The binder covered a largely helical surface on Protein C10 from Coccoidea, where methionines and leucines lay among polar and charged side chains, with a short loop at one side. Every structure and outcome described here came from computational prediction, and none from experiment.

The target had this sequence: MESNHLQTPEYQVSVILLQILEKLKEEPAASKLKSAKVLAGNDSMRIMQYVLPIVMQVQMEVLKINGYEDTRESLMKFTQLVKDLEERDTAIKNLHDVLKSHYLPHVTVYHDKGSSLTLYD

The starting binder, a nanobody numbered sequentially along its chain, had this one: EVQLVESGGGLVQPGGSLRLSCAASGRSIFDLVVGWFRQAPGQEREFVALIIVILFVTDYSDSAKGRFTISRDNAKNTVYLQMNSLKPEDTGVYFCAAGDIDDPDSRYWGQGTQVTVSS

Co-folded model of the target and the binder:
Amino acid sequence: MESNHLQTPEYQVSVILLQILEKLKEEPAASKLKSAKVLAGNDSMRIMQYVLPIVMQVQMEVLKINGYEDTRESLMKFTQLVKDLEERDTAIKNLHDVLKSHYLPHVTVYHDKGSSLTLYD
Amino acid sequence: EVQLVESGGGLVQPGGSLRLSCAASGRSIFDLVVGWFRQAPGQEREFVALIIVILFVTDYSDSAKGRFTISRDNAKNTVYLQMNSLKPEDTGVYFCAAGDIDDPDSRYWGQGTQVTVSS
């Protein structure tokens, strides 16, 4: 159950995504991500295996701060909610794409200036 | 221990379609990175596609994009590769691969299923 008394799931999801992205830029996650990408090399599956645990841990920590359980089930439910909302909310789509860019090297990232980058894997 | 069993390979004409299945046991696909690789005779295995079920993420090689779709059925603990618009260069043995999300050094392989695209 979300405990935020704001009435829009779009606002709540955006706050959580921003918290995740900020925490990924901070230590220790930032250094761990840099090291993981070096260790993974060019194998797409190794990239996921080295990088994904770091990103998932940060996501679950932020979810816990925001009233979710610290579990993979909660992460999946939150991610489903993000995917449902991003279909009609461009800001959420952009935030989720930035998050995915940590483990998918060719994710489109939309800018506030109205420009976009083409996503490729 | 994770076991992967591929099925669905066969002989198909150019432009045809096949659906490959990878049935996993021993671990939920929810806890795995699952992918498809292929190997033509005399070549190294090459990445085709992967899926991360927990995050609703798929990724494709350049040769697969637009023609192949990776998907899953959680109740059957199975991952699929739908292959459309098949070309002779898609010929090879297709292997399902999986790795534990929590163990970056893990890698499990299936036995492979032959796909032959020929007239």
């Amino acid at each position: 159950m979300e405990s935020n008394h704001l009435q829009t799931p779009e606002y709540q999801v955006s706050v959580i995504l921003l918290q995740i992205l900020e925490k990924l830029k901070e230590e220790p996650a930032a250094s761990k991500l840099k090291s993981a990408k070096v260790l993974a090399g060019n194998d797409s599956m190794r990239i996921m295996q080295y990088v994904l645990p770091i990103v998932m841990q940060v996501q679950m920590e932020v979810l816990k701060i925001n009233g979710y359980e610290d579990t993979r089930e909660s992460l999946m439910k939150f991610t489903q909610l993000v995917k449902d909302l991003e279909e009609r909310d461009t800001a959420i789509k952009n935030l989720h794409d930035v998050l995915k860019s940590h483990y998918l090297p060719h994710v489109t990232v939309y800018h506030d200036k109205g420009s976009s980058l083409t996503l490729y894997d | 221990e994770v076991q992967l069993v591929e099925s669905g390979g066969g002989l198909v004409q150019p432009g045809g379609s096949l659906r490959l299945s990878c049935a996993a046991s021993g671990r939920s696909i929810f806890d795995l990175v699952v992918g498809w690789f292929r190997q033509a005779p005399g070549q190294e295995r090459e990445f085709v596609a992967l899926i991360i079920v927990i995050l609703f993420v798929t990724d494709y090689s350049d040769s697969a994009k637009g023609r192949f779709t990776i998907s899953r059925d959680n109740a059957k603990n199975t991952v699929y590769l739908q292959m459309n618009s098949l070309k002779p260069e898609d010929t090879g043995v297709y292997f399902c691969a999986a790795g534990d999300i929590d163990d970056p050094d893990s890698r499990y392989w299936g036995q492979g299923t032959q796909v032959t695209v020929s007239s």

The binder's CDR2 loop lay across the target's Met48, Leu52, Leu75 and Met76, while its CDR3 loop met the target's Met45, Gln49 and Arg72. Each design was built from the best design so far and compared with it.

The first design changed aspartate 31 to glutamine, aspartate 102 to leucine and aspartate 105 to tyrosine. The binder's Asp31 and Asp102 had formed salt bridges with the target's Arg72, while Asp105 had only grazed the surface. The design underperformed in silico and was dropped. Both replacements near the arginine packed against it, and the tyrosine found no stable partner. Losing the charge pairing may have cost more than the packing returned.

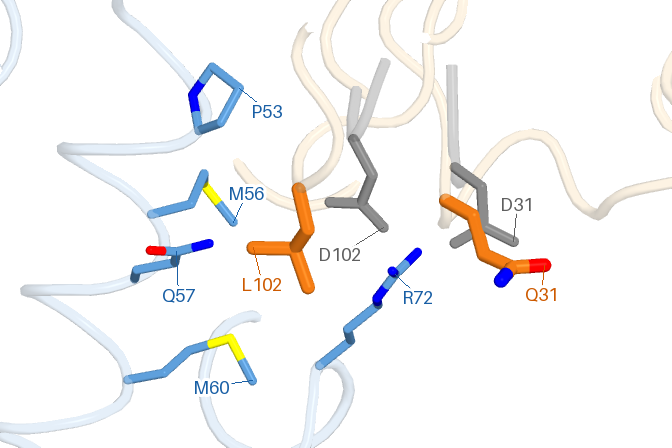
Aspartate 102 to leucine and aspartate 31 to glutamine near the target's Met56, Met60 and Arg72, with old side chains gray, new ones orange and target residues blue. The close-ups each come from a single predicted structure, whose polar contacts are dashed; only those that persist from model to model count as bonds in the text.

Next came valine 33 to threonine, leucine 55 to valine and aspartate 102 to asparagine. The binder's Val33 had touched the target's Met45 and Met48, its Leu55 the target's Leu52, Met56 and Leu75, and its Asp102 the target's Arg72. Predicted affinity fell sharply, and the start stayed in place. The threonine kept only Met48, the valine only Leu52, and the asparagine nothing steady. CDR3 also lost backbone hydrogen bonds to the target's Gln49, so the damage was probably spread across the interface.

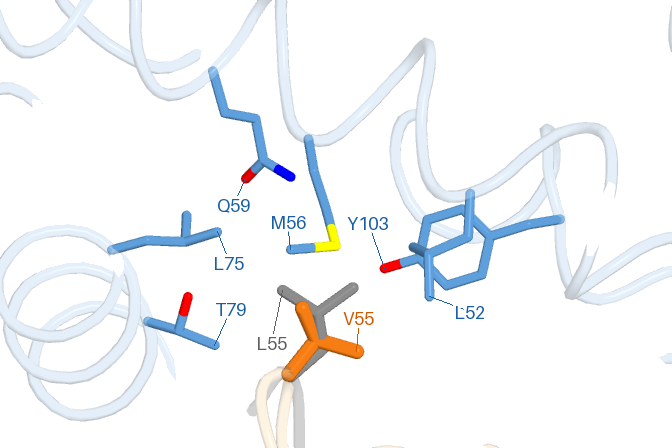
Leucine 55 to valine, with the target's Leu52, Met56 and Leu75.

The third design combined isoleucine 54 to leucine, glycine 99 to valine and aspartate 103 to arginine. The isoleucine had rested on the target's Arg72 and Met76, the glycine had skimmed Met45 and Gln49, and the aspartate had made a backbone hydrogen bond to Gln49. This design was predicted to bind better and became the best design so far. In a shifted pose, the leucine kept the same partners, the valine packed on Met45 and Gln49, and the arginine made no lasting contact. The binder's Pro104 took up a backbone bond to Gln49. Filling the space beside the glycine plausibly helped, though no mutation was tested alone.

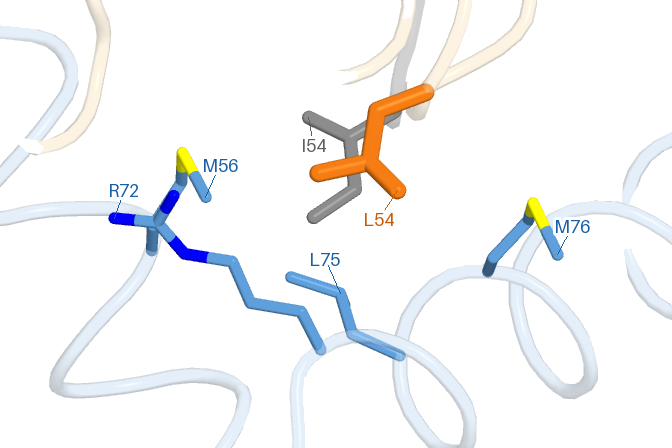
Isoleucine 54 to leucine, beside the target's Arg72 and Met76.

Onto that went phenylalanine 30 to valine, leucine 54 to phenylalanine and aspartate 102 to serine. The old residues had touched, respectively, the target's Met76, both Arg72 and Met76, and Arg72 through the salt bridge. The set was predicted to be harmless but no better, and was not kept. The valine and serine hardly reached Arg72, while the new ring extended to the target's Met56 and Leu75. Its packing may have offset the losses; either way, the salt bridge was dispensable in this combination.

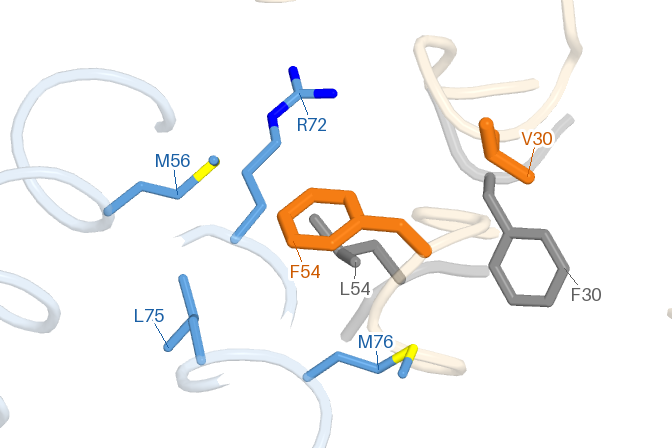
Leucine 54 to phenylalanine and phenylalanine 30 to valine, near the target's Met56, Arg72, Leu75 and Met76.

The fifth design took leucine 55 to proline, aspartate 102 to threonine and aspartate 105 to serine. The leucine had lain against the target's Met56 and Leu75, and the aspartates had respectively paired with Arg72 and brushed Gln49. It was far inferior by the score and was discarded. The proline touched the target's Leu75 and Thr79, the salt bridge vanished, and the serine remained peripheral. The binder's neighboring Phe56 lost much of its packing, suggesting that the proline had distorted CDR2.

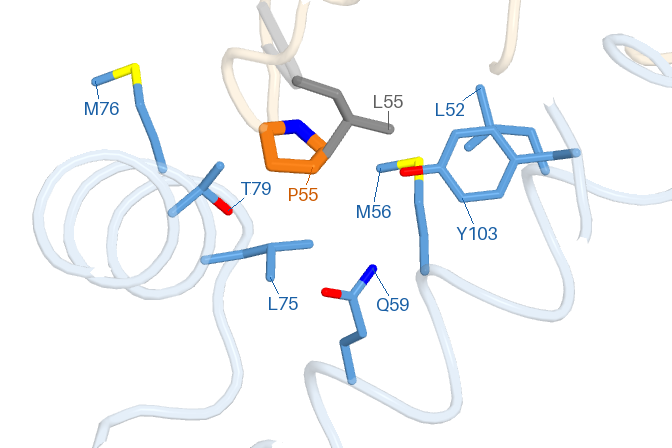
Leucine 55 to proline, among the target's Met56, Leu75 and Thr79.

Then came leucine 54 to isoleucine, leucine 55 to valine and threonine 58 to methionine. The first leucine had covered the target's Arg72 and Met76 and the second Met56 and Leu75, while the threonine had scarcely met Leu104. The design was predicted to bind much worse and was set aside. The isoleucine held only Arg72, the valine only Leu75, and the methionine nothing consistently. Side chains that branch close to the backbone may have fitted this surface poorly when placed together.

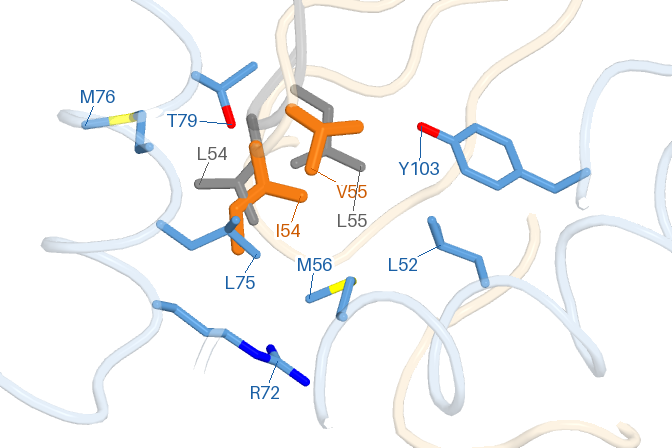
Leucine 55 to valine and leucine 54 to isoleucine, facing the target's Met56, Arg72, Leu75 and Met76.

The seventh design changed only arginine 107 to isoleucine. The arginine had originally paired with the target's Asp43, but by now it hydrogen-bonded to Gln49 and sat close to the positively charged Arg46. Predicted affinity rose, making this the best design so far. The isoleucine packed on the target's Met45 and Gln49. It probably both relieved the charge repulsion and gave the methionine a nonpolar neighbor.

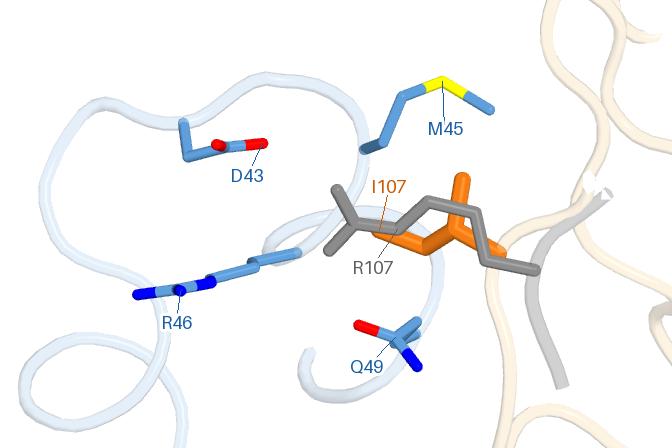
Arginine 107 to isoleucine, with the target's Asp43, Met45, Arg46 and Gln49.

Leucine 55 to tyrosine followed, replacing the side chain that packed on the target's Met56 and Leu75. The mutation was predicted to be harmful and was not retained. The tyrosine kept both partners and added the target's Thr79, which the binder's Phe56 lost. The contacts did not clearly explain the decline, though the site may have preferred leucine's particular shape.

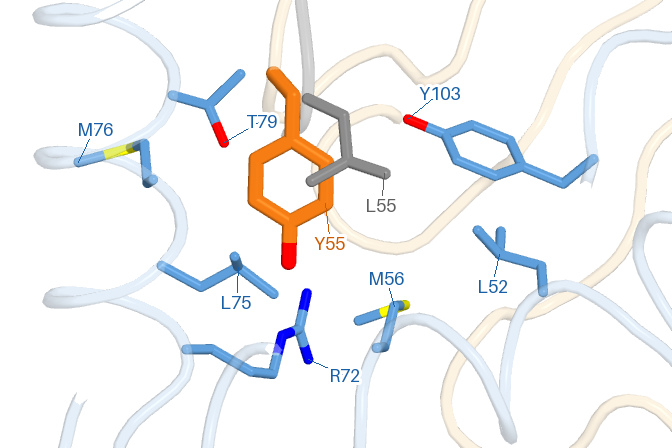
Leucine 55 to tyrosine, against the target's Met56, Leu75 and Thr79.

The ninth design changed aspartate 105 to glutamate, at a position only lightly touching the target's Gln49. Predicted affinity held about level, so the aspartate stayed. The glutamate made a backbone hydrogen bond to Gln49, but this position apparently mattered little.

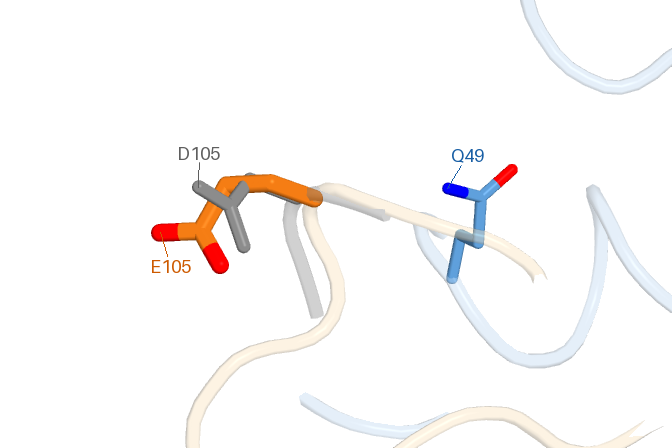
Aspartate 105 to glutamate, beside the target's Gln49.

The next design joined aspartate 105 to glutamate with isoleucine 52 to methionine and phenylalanine 56 to leucine. The isoleucine had contacted the target's Met48 and Tyr103, and the phenylalanine its Met76, Thr79, Gln80 and Lys83. The design underperformed heavily in silico and was dropped. The methionine moved to the target's Leu52, while the new leucine lost Met76 but made a backbone bond to Lys83. Since the glutamate alone had been neutral, one or both CDR2 mutations were probably responsible.

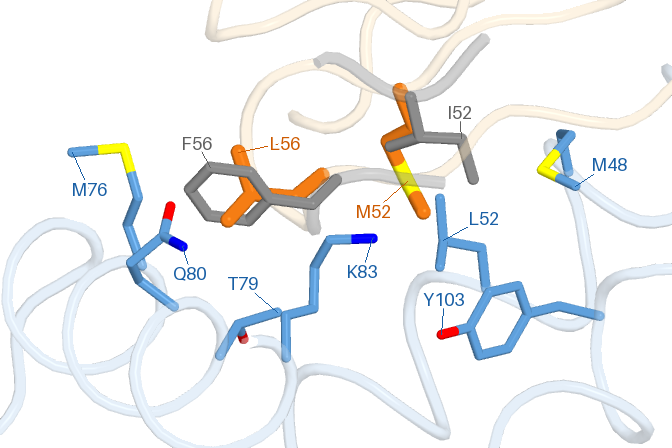
Phenylalanine 56 to leucine and isoleucine 52 to methionine, near the target's Met48, Leu52, Met76 and Lys83.

The eleventh design changed glycine 35 to leucine, isoleucine 52 to leucine and phenylalanine 56 to proline. The glycine had just skirted the target's Met45; the isoleucine had lain on Met48 and Tyr103, and the phenylalanine along the helix from Met76 to Lys83. It outperformed the best design so far in silico and replaced it. The binder's Leu35 packed on the target's Ser44 and Met45, and its Leu52 on the target's own Leu52. The proline gave up the aromatic packing and made a backbone hydrogen bond to the target's Lys83. Because the previous design had shown similar CDR2 contact changes, the explanation may lie in filling the gap at the glycine or in proline stiffening the loop.

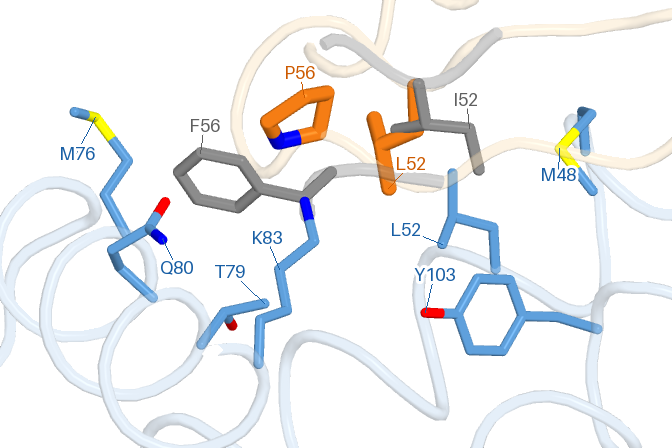
Phenylalanine 56 to proline and isoleucine 52 to leucine, with the target's Met48, Leu52, Met76 and Lys83.

Aspartate 59 to alanine then replaced a residue that packed on the target's Leu104 and His106 and hydrogen-bonded to the histidine's backbone and side chain. The design was about equal by the score and was not carried forward. The alanine touched the target's Pro105, as did the binder's Phe47 and Leu50. Either this packing compensated, or the hydrogen bonds had been worth little, as is common where water competes for them.

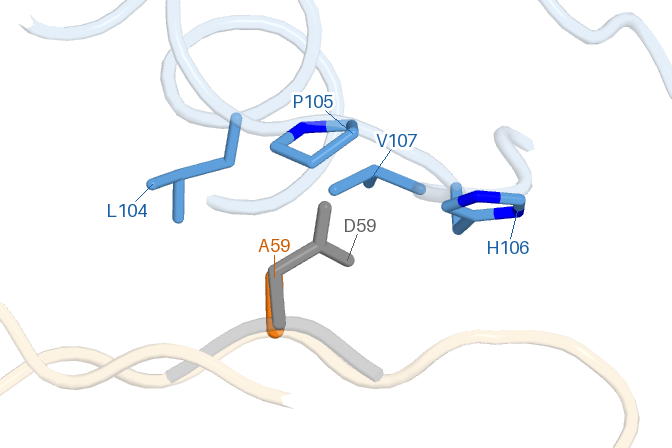
Aspartate 59 to alanine, at the target's Leu104, Pro105 and His106.

The thirteenth design brought valine 33 to isoleucine, leucine 54 to histidine and alanine 97 to methionine. The valine had packed on the target's Met48 and the leucine on Arg72, while the alanine had grazed Met45. Predicted affinity fell steeply, and the set was rejected. Each replacement gained packing, but the pose moved and the binder's Leu35 lost the target's Ser44 and Met45. The added bulk may have pushed the binder out of its fit.

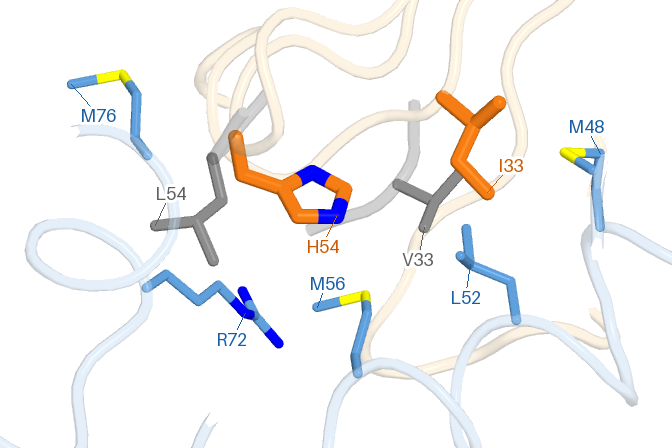
Leucine 54 to histidine and valine 33 to isoleucine, near the target's Met48, Leu52, Met56 and Arg72.

After that came leucine 55 to histidine, aspartate 102 to tyrosine and isoleucine 107 to leucine. The old residues had engaged, in turn, the target's Leu75 and Thr79, its Arg72, and its Met45 and Gln49. The combination was predicted to be very harmful and went no further. The histidine left Leu75 and hydrogen-bonded to the target's Tyr103 and Lys83, the tyrosine traded the salt bridge for broad packing, and the leucine lost Gln49. The new contacts apparently could not replace the old ones.

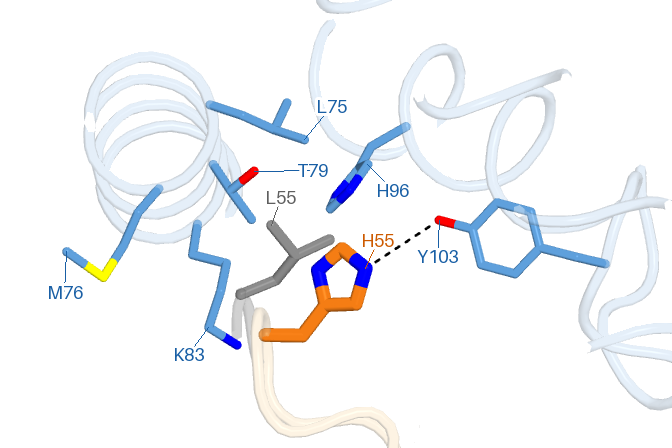
Leucine 55 to histidine, among the target's Leu75, Thr79, Lys83 and Tyr103.

The fifteenth design changed leucine 50 to tyrosine, where the leucine had rested on the target's Met48. It was predicted to bind far worse, so the leucine remained. The tyrosine kept Met48, reached the target's Leu104 and hydrogen-bonded to the backbone of its Tyr103. However, other binder residues lost the target's Ser44, Lys100 and His106, suggesting that the ring had wedged the surfaces apart.

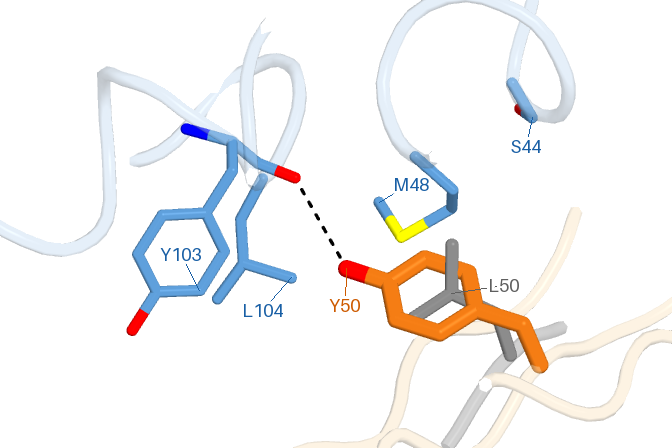
Leucine 50 to tyrosine, with the target's Ser44, Met48, Tyr103 and Leu104.

Another design combined valine 33 to leucine, leucine 52 to aspartate and valine 99 to histidine. These residues had packed, respectively, on the target's Met48, its Leu52, and its Met45, Met48 and Gln49. The design was greatly inferior by the score and was discarded. No reliable binding arrangement emerged, so its contacts were unknown. Crowding, or a charge facing a nonpolar patch, could have been responsible.

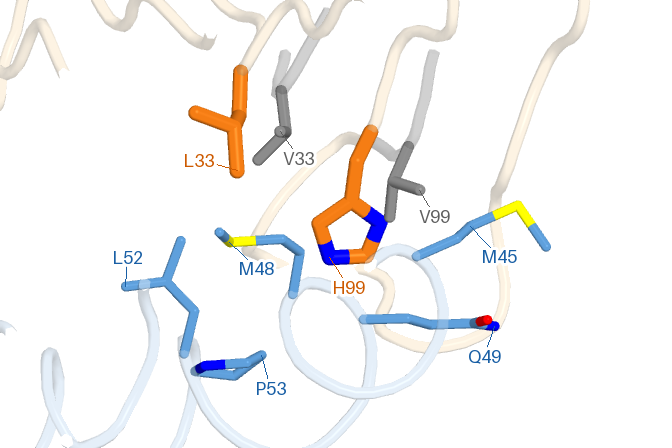
Valine 99 to histidine and valine 33 to leucine, near the target's Met45, Met48, Gln49 and Leu52.

The seventeenth design changed leucine 35 to phenylalanine, leucine 55 to arginine and aspartate 102 to glutamate. The first leucine had touched the target's Ser44 and Met45, the second Leu75 and Thr79, and the aspartate had paired with Arg72. It underperformed severely in silico and was not kept. Again the binder could not be placed with confidence. An oversized ring or a charge against Leu75 were plausible causes, but the mutations could not be separated.

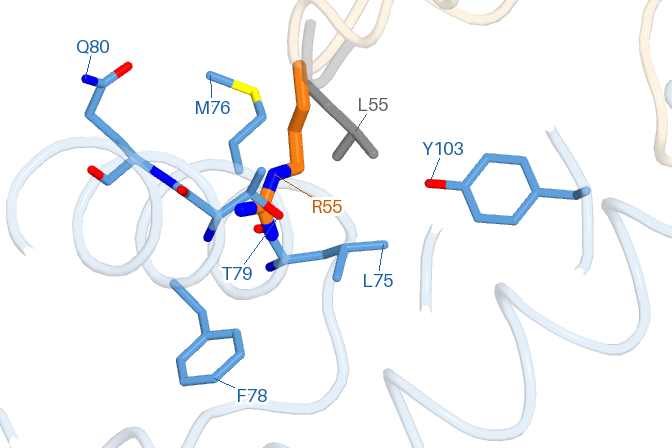
Leucine 55 to arginine, laid onto the earlier design's pose near the target's Leu75, Met76 and Thr79.

The best design overall was therefore the eleventh, with a confidently modelled interface and predicted binding far better than the start's. It carried glycine 35 to leucine, isoleucine 52 to leucine, isoleucine 54 to leucine, phenylalanine 56 to proline, glycine 99 to valine, aspartate 103 to arginine and arginine 107 to isoleucine.

Its sequence was: EVQLVESGGGLVQPGGSLRLSCAASGRSIFDLVVLWFRQAPGQEREFVALILVLLPVTDYSDSAKGRFTISRDNAKNTVYLQMNSLKPEDTGVYFCAAVDIDRPDSIYWGQGTQVTVSS

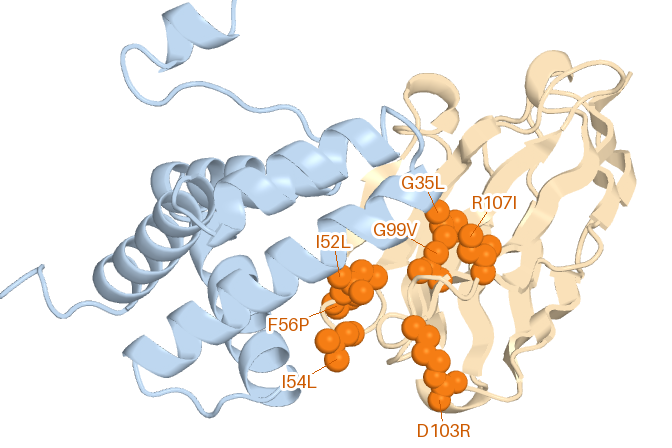
The whole final complex, with the target pale blue, the binder pale orange and side chains that differ from the start as orange spheres.

For this target, the predictions favored medium-sized nonpolar side chains around its Met45, Met48 and Gln49, supplied by the binder's Val33, Leu35, Leu50, Val99 and Ile107. Of the retained mutations, only the last of these was shown to help by itself. In CDR2 they favored the binder's Leu52 against the target's Leu52, and above all its Leu55 against the target's Leu75 and Thr79, since every design replacing that leucine fared worse. The binder's Asp102 suited the target's Arg72, although one combination did without it, while binder positions 59 and 105 tolerated the single substitutions tried.

The predictions argued against tyrosine at binder positions 50 and 55, against a positive charge beside the target's Arg46 and, less certainly, against charges or extra bulk on the nonpolar patches. They favored a close fit across the whole surface over added contacts at one residue that displaced its neighbors.